# A Helix, a Loop and an Antibody: Case Study of an EVE Domain Interface

A lone arginine stands among acidic residues on one helix of this target, a bacterial EVE domain-containing protein. A binder here must satisfy positive and negative charge side by side, then adapt to proline-rich loops on either flank. The binder is an antibody Fv, with heavy chain HC and light chain LC, each numbered sequentially.

Target sequence: MSAYWAFLADPASYGWDDLVRETRAVWDGVRNAAAQRNMQRCEKGDEVLIYHTAPDKAAIGIARVVRTAYPDPNNDKLVVVDIEPVRPLERPIPLAEMKADDVLKDMSFVRMPRVAVQPITAQQWKRILKLGG

Starting design: VH: EVQLQESGPSLVKPSQTLSLTCSVTGDSVTKRVVSWIRKFPGNKLEYMGYITRTGITNYHPSLKSRISITRDTSKNQYYLQLNSVTTEDTATYYCASNGLHVWGAGTTVTVSS VL: DIVLTQSPATLSVTPGDSVSLSCRASQSIGRYLHWYQQKSHESPRLLIKYASISLSGIPSRFSGSGSGTDFTLSINSVETEDFGMYFCQQALDLILTFGGGTKLEIK

Here is the predicted structure of the unmutated complex.
């Protein structure tokens, strides 16, 4: 049974478009302790929602974990994972729409936008796919 | 805050090679996807191509025979080389990053004898 | 190649007017269309992504709509700082293409 995650990306630094061009990315630069703990829980095959933070403030695409947590070669106190893009959403989901949705408003990343890797429940994931395709 | 700045010659003679540098400064991003775009007289924009964090390149088909995009990640610099230029290559050249959210200031290159 | 056709080429208006700028794609690109503003002596500035996602910091008078092949950038009550070039850009292909631009100028 796959788990579901939100990876928050600064679109001015590295986002969905970059991931698609690279076909596989080391998801690095995550320093928050809670986010690091969540990355250590990622397993191969887990599905990932790529969410663009400001200025975009929208969920954009779906990726998959292809390598579980390993030491960051540039900072051995942190871990990284590898992800690959799966597909874009047919319709991007704005944050405002997530906040207004009875199921999605309670997503942890909607409530705690500073934690760059956060879990999504199966119910929330199903709702995301219904709204974004 | 990521900042990009183009540098290079403002005048290049026909048949020579145009060489430009994009210097990237900002917080911790030492590798990124960088694109080159140019704006011709008359305000037409052309996406020339890109280089990824792992060095994969892709180029506009009309430029493929004469363009090279490279990088030096130790210097956080990206390079555009355009061979065999003509007066039709006169343009303002920009580097840009990530979904074209961040653009350099641009550098105007005139190709003239 | 995906060709983007912008119309009109030039739009002359008085501050306070509301305007619509058109971008038409040669084939369906879904919602993979972005809008940029470029003022004199500045680099292009991203305004709208994915046809209708207005970026934070962009004035609310700017909005985008459309999908498939026909897209519109709307400016409600044009302000003097809005004059300049506006470009659409398709993001379906890895090699991006831009429309020819619409110049928004003072009447």

The arginine is R21; its acidic neighbors are D17, D18 and E22. In the starting design, HC Y47 and the backbone of LC L94 H-bonded to R21, while HC R53 formed salt bridges with E22 and D28. HC H101 reached the loop at P11, A12, P55 and D56, and LC Y50 covered I60 and P92.

Structures and binding effects alike were computed with a model, not measured. Each mutant below was compared with the working design, the best found up to that point.

## 1. HC V33Q and LC L94E

This mutant joined V33Q in CDR-H1 to L94E in CDR-L3. It scored far below the starting design, which remained the working design. V33 had rested against the target's D18 and E22; Q33 lay against R21 instead. At LC 94, the backbone H-bond to R21 was lost, and E94 only grazed that arginine. Glutamine's greater length and polarity may suit the V33 site poorly, although the pairing leaves the blame unproven.

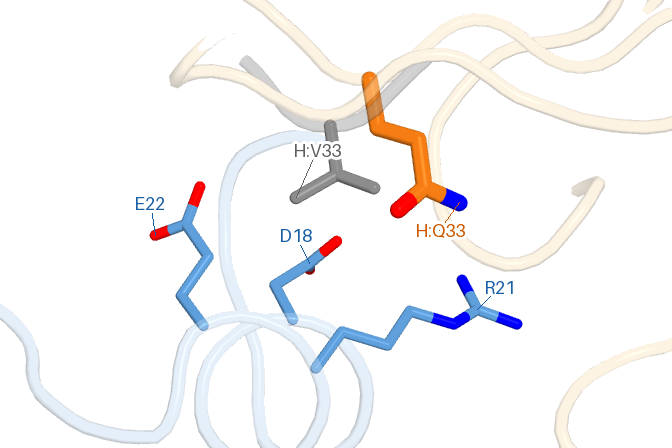
Close-up of HC V33Q, with the old side chain gray, the new one orange and target residues D18, R21 and E22 blue. Each close-up shows one of several predicted models, with close polar atoms joined by dashes; the description keeps to bonds found in a majority of the models.

## 2. HC N98S and LC L94E

Here N98S, in CDR-H3, accompanied L94E. Computed binding went up, and this mutant became the working design. N98 had touched the target's A12 and S13; S98 kept both contacts and added an H-bond to D18. E94 retained the backbone H-bond to R21 this time. Serine's small polar side chain probably fits closely against this loop, but the separate contribution of L94E is unknown.

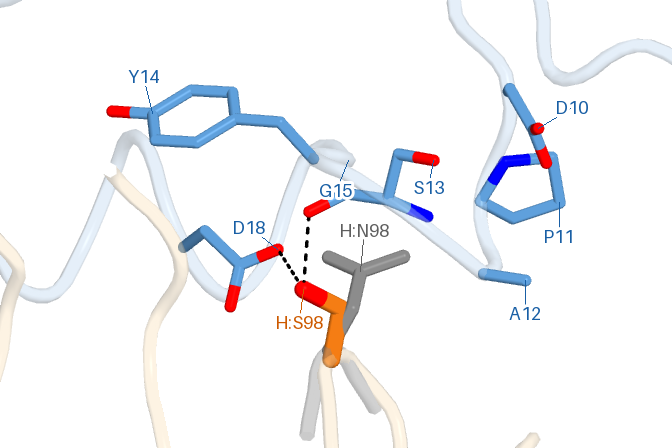
Close-up of HC N98S beside target residues A12, S13 and D18.

## 3. HC R53H and LC I53T

The next changes were R53H in CDR-H2 and I53T in CDR-L2. Together they were strongly disfavored by the calculation, so the working design stood. R53 had paired with the target's E22 and D28 and H-bonded to the backbone of V26, while LC I53 had lain against P94. Neither replacement was placed reliably by the model, so its new contacts cannot be read. Histidine is shorter than arginine and usually carries less positive charge, which may make it a weaker partner for two acids.

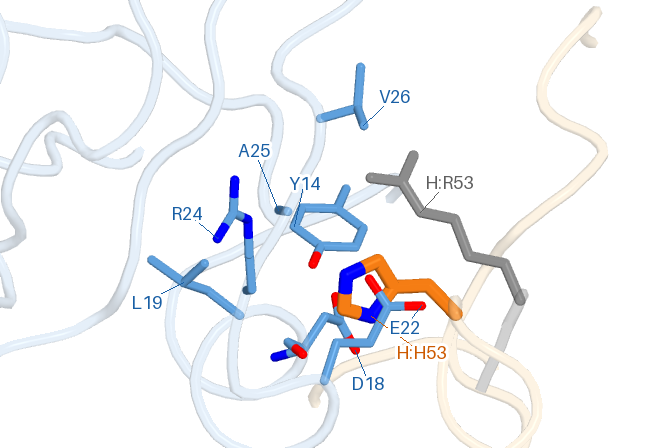
Close-up of HC R53H laid onto the earlier design's pose, near target residues Y14, E22 and V26.

## 4. HC S98T and HC H101Y

Two CDR-H3 changes, S98T and H101Y, were tried together. The mutant scored below the working design and was set aside. T98 still touched the target's A12 and S13 but lost the H-bond to D18. Y101 kept the contacts of H101 with P11, A12 and P55 and its H-bond to D56. The visible loss was therefore at position 98, where threonine's extra bulk may be unwelcome, though H101Y cannot be cleared.

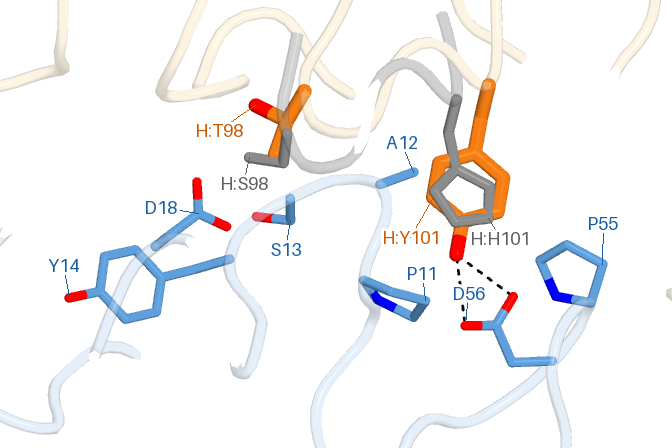
Close-up of HC S98T and H101Y with target residues A12, S13, D18, P55 and D56.

## 5. LC R31F and LC A91S

R31F in CDR-L1 was combined with A91S in CDR-L3. The pair was favored by the calculation and was carried forward. R31 had leaned on the target's R91, one positive charge beside another. F31 spread over I60, E90, R91 and P92, and S91 gained an H-bond to D17 where A91 had made no steady contact. Relief of like-charge repulsion is a plausible part of the gain, but the two changes were not separated.

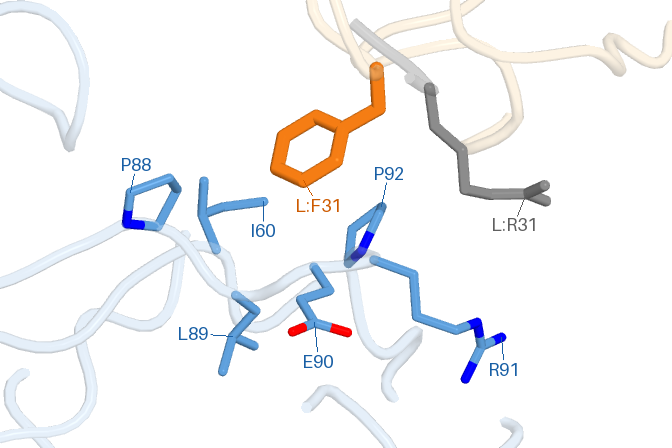
Close-up of LC R31F over target residues I60, E90, R91 and P92.

## 6. LC Y32F and LC E94P

This mutant paired Y32F in CDR-L1 with E94P in CDR-L3. It scored above its predecessor and became the working design. Y32 had touched and H-bonded to the target's W16; F32 gave up the H-bond but lay against W16, D17 and P88. E94 had only skimmed R21, whereas P94 rested on it and made a backbone H-bond to it. The broader aromatic contact at position 32 may have outweighed the lost H-bond, with P94 an equally possible source of the gain.

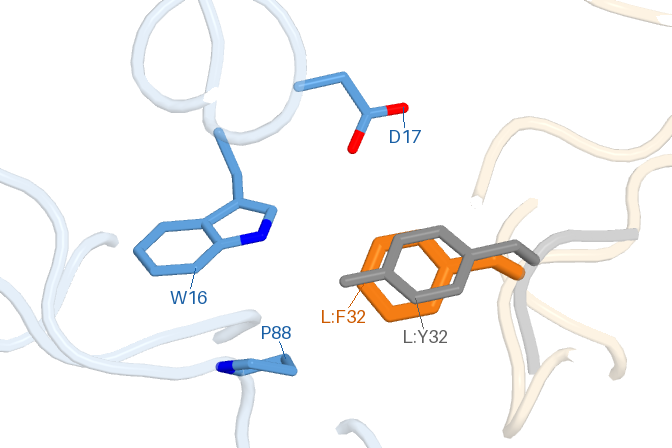
Close-up of LC Y32F with target residues W16, D17 and P88.

## 7. HC T54N and LC F31W

T54N in CDR-H2 was tested alongside F31W in CDR-L1. Computed binding was essentially unchanged, and the working design was kept. N54 preserved every contact of T54 with the target's E22. W31 covered the same surface as F31, from I60 to P92, and added H-bonds to the backbones of L89 and E90. Either large aromatic ring seems able to serve at LC 31.

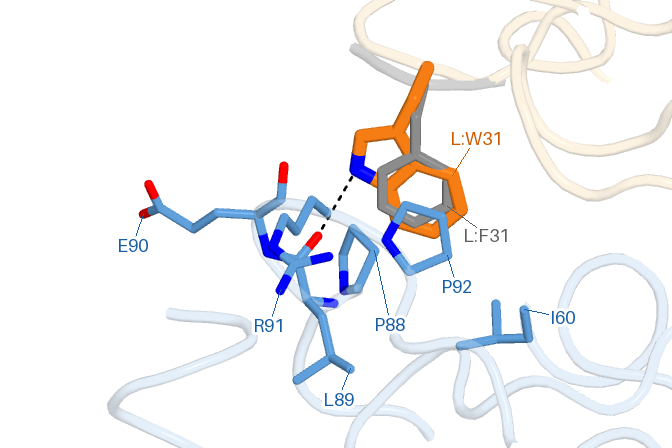
Close-up of LC F31W over target residues I60, P88, L89, E90, R91 and P92.

## 8. HC R53L and LC S91Q

R53L in CDR-H2 came with S91Q in CDR-L3. The mutant scored below the working design and was not adopted. R53 had touched the target's Y14, H-bonded to the backbone of V26 and formed a salt bridge with D28; L53 did little more than brush E22. Q91 lay against D17 but lost the H-bond made by S91. Leucine has no charge to offer D28, a likely part of the cost.

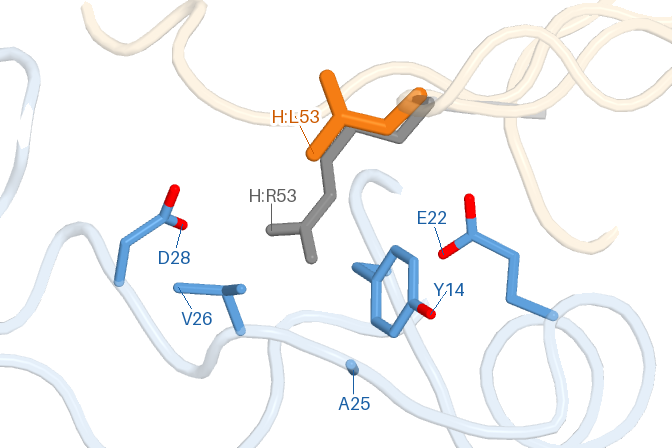
Close-up of HC R53L with target residues Y14, E22, V26 and D28.

## 9. HC I56T and LC F31Q

The changes were I56T in CDR-H2 and F31Q in CDR-L1. Computed binding went down, leaving the working design in place. I56 had made only slight contact with the target's E22, and T56 made none that lasted. At LC 31, contact shrank from a surface running from I60 to P92 to just R91 and P92. Glutamine lacks phenylalanine's broad nonpolar ring, which probably matters here. H-bonds from HC T52 and T54 to E22 also disappeared.

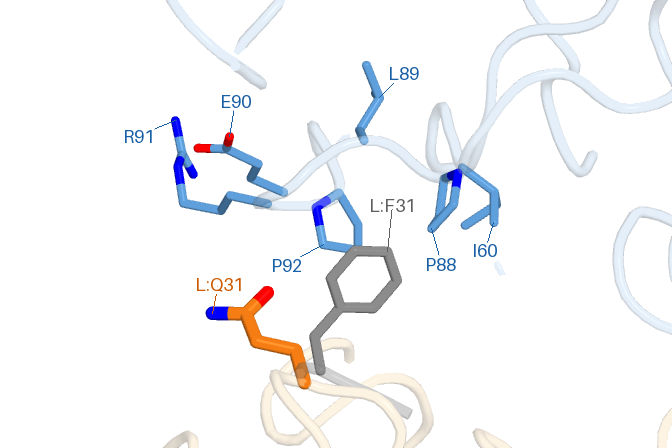
Close-up of LC F31Q near target residues I60, P88, R91 and P92.

## 10. HC H101N and LC Y50M

H101N in CDR-H3 was joined to Y50M in CDR-L2. The mutant scored far below the working design and was dropped. N101 kept the target's P11 and A12 but lost P55 and the H-bond to D56. M50 kept I60 but lost H52, P92 and the H-bond to D17. Methionine cannot replace tyrosine's polar hydroxyl, one possible reason for the fall, yet both sites lost contacts.

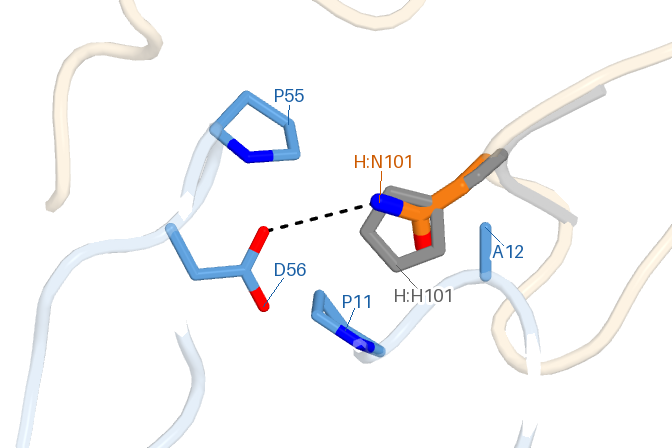
Close-up of HC H101N with target residues P11, A12, P55 and D56.

## 11. HC S98K and LC Y50N

S98K in CDR-H3 and Y50N in CDR-L2 were introduced together. The calculation strongly disfavored them, and the working design stayed. S98 had by then made H-bonds to D18 and the backbone of P11, plus a backbone-to-backbone H-bond with A12, all on the target. LC Y50 had H-bonded to D17 and covered H52, I60 and P92. The model placed neither new residue dependably. Lysine's length may be too much for a site occupied by serine, even with acidic D18 nearby.

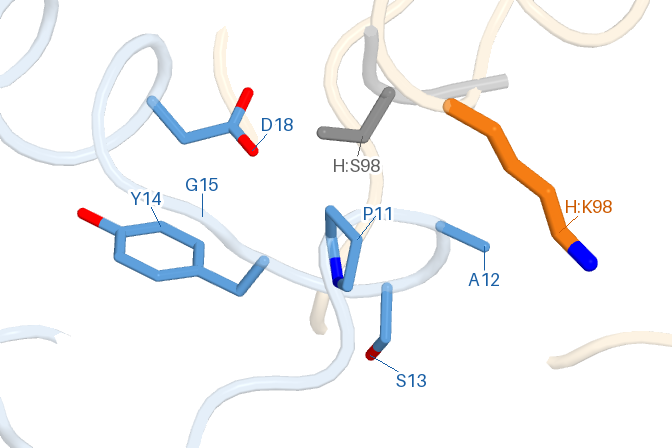
Close-up of HC S98K near target residues P11, A12, S13 and D18.

## 12. HC H101V and LC L55I

This mutant carried H101V in CDR-H3 and L55I in CDR-L2. It scored level with the working design, which was retained. V101 still touched the target's A12 and P55 but lost P11 and the H-bond to D56. I55 matched L55 in resting on P55 and D56. A compact nonpolar side chain at HC 101 may offset the missing H-bond.

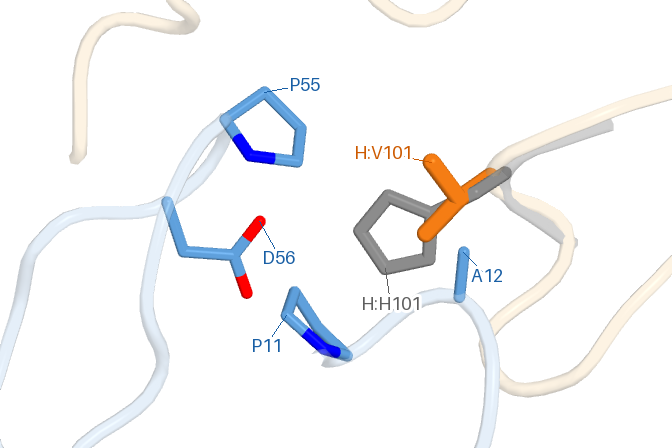
Close-up of HC H101V with target residues P11, A12, P55 and D56.

## 13. HC S98I and LC Y50R

S98I in CDR-H3 was paired with Y50R in CDR-L2. Computed binding dropped sharply, and the working design was unchanged. The same S98 and Y50 contacts with the target were at stake as in mutant 11, and again neither replacement had a trustworthy position. Isoleucine is bulkier than serine and cannot H-bond through its side chain, which may explain part of the loss; the share due to Y50R is unresolved.

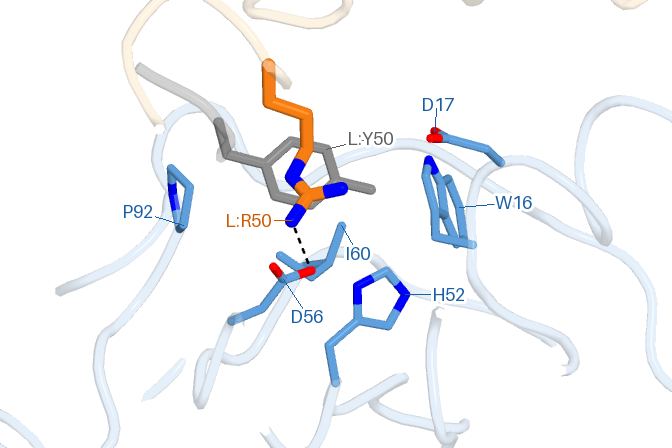
Close-up of LC Y50R near target residues D17, H52, I60 and P92.

## 14. LC F32L and LC H34F

Two CDR-L1 changes, F32L and H34F, were made together. They were disfavored by the calculation, and the working design held. F32 had lain against the target's W16, D17 and P88; L32 kept no steady contact. Position 34 only grazed D17 before and after. Loss of the flat aromatic ring beside W16 is the likeliest explanation.

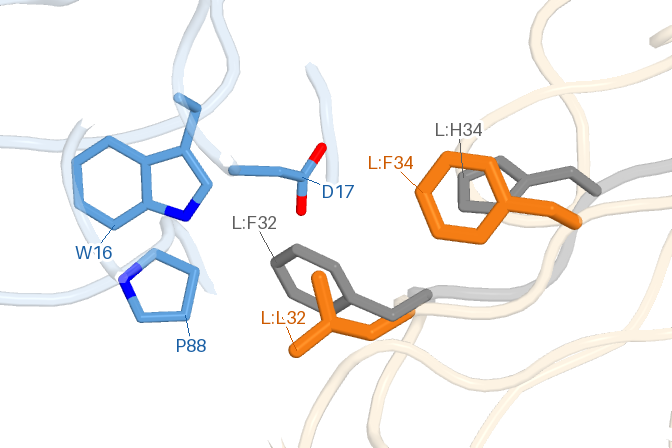
Close-up of LC F32L and H34F with target residues W16, D17 and P88.

## 15. HC S98N and LC P94Q

S98N in CDR-H3 accompanied P94Q in CDR-L3. The mutant scored far below the working design and was rejected. N98 kept an H-bond to the target's D18 and gained one to the backbone of S13, but lost those involving P11 and A12. Q94 still touched R21 without the backbone H-bond. Asparagine's larger side chain may disturb the close fit of serine, though P94Q could share the blame.

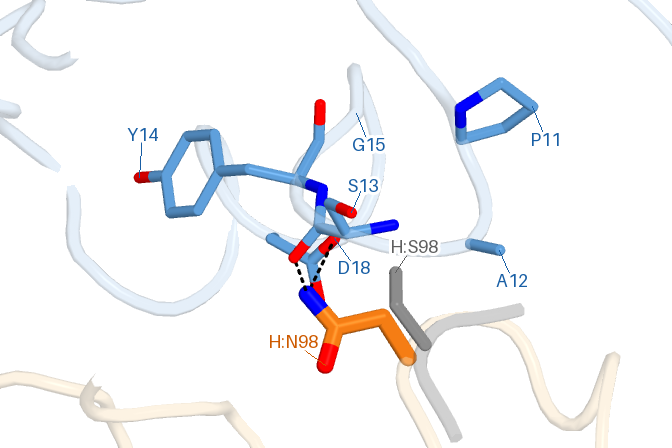
Close-up of HC S98N with target residues P11, A12, S13 and D18.

## 16. HC Y50D and LC Y50F

The two chains each changed at position 50: Y50D in CDR-H2 and Y50F in CDR-L2. The mutant scored below the working design. HC D50 exchanged the tyrosine's contact with the target's R21 for a salt bridge, while the H-bond from HC Y47 to R21 vanished. LC F50 still covered H52, I60 and P92 but lost the H-bond to D17, as expected without a hydroxyl. Evidently the new salt bridge did not compensate for the mutant's combined losses.

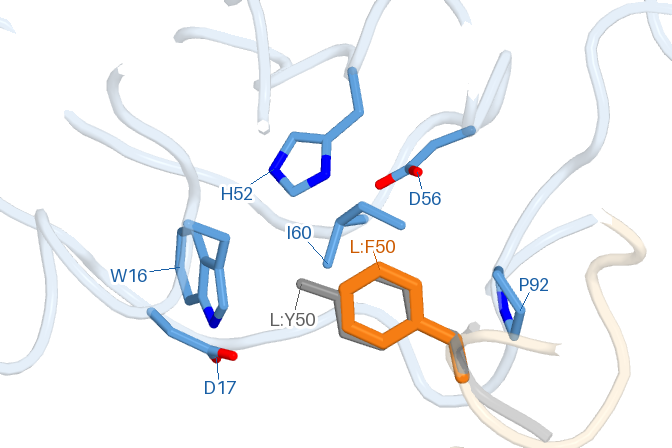
Close-up of LC Y50F with target residues D17, H52, I60 and P92.

## The final design

The overall best was the mutant from section 6, which scored far above the starting design. It carries HC N98S and LC R31F, Y32F, A91S and L94P.

Final design: VH: EVQLQESGPSLVKPSQTLSLTCSVTGDSVTKRVVSWIRKFPGNKLEYMGYITRTGITNYHPSLKSRISITRDTSKNQYYLQLNSVTTEDTATYYCASSGLHVWGAGTTVTVSS VL: DIVLTQSPATLSVTPGDSVSLSCRASQSIGFFLHWYQQKSHESPRLLIKYASISLSGIPSRFSGSGSGTDFTLSINSVETEDFGMYFCQQSLDPILTFGGGTKLEIK

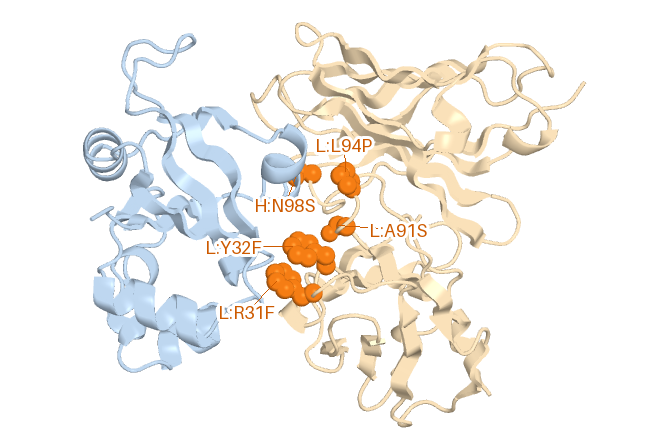
The whole final complex, with the target pale blue, the binder pale orange and the side chains that differ from the start shown as orange spheres.

## What this target wants from a binder

The predictions favor a small, polar residue at HC 98, against the A12 and S13 loop and near D18. Serine did best there; threonine, asparagine, lysine and isoleucine all accompanied losses. At HC 53 they favor arginine, whose charge suits D28 and whose side chain reaches the backbone of V26; histidine and leucine both came with lower scores.

On the light chain, position 31 calls for a large aromatic residue over I60 to P92, with phenylalanine and tryptophan about equal and glutamine apparently too small a cover. Phenylalanine at 32 suits W16 and P88 better than leucine seems to. Tyrosine at 50 joins nonpolar contact to an H-bond with D17, and every replacement tried came with a loss. Proline at 94, with its backbone H-bond to R21, also belongs to the best design.

HC 101 is more forgiving: valine was tolerated without the D56 H-bond. What to avoid is bulk at HC 98, loss of positive charge at HC 53, and trading LC aromatic surface for small or flexible side chains. A new salt bridge to R21 is no guarantee of better computed binding. Most of these changes were tested in pairs, so each lesson is a well-supported suspicion rather than an isolated effect.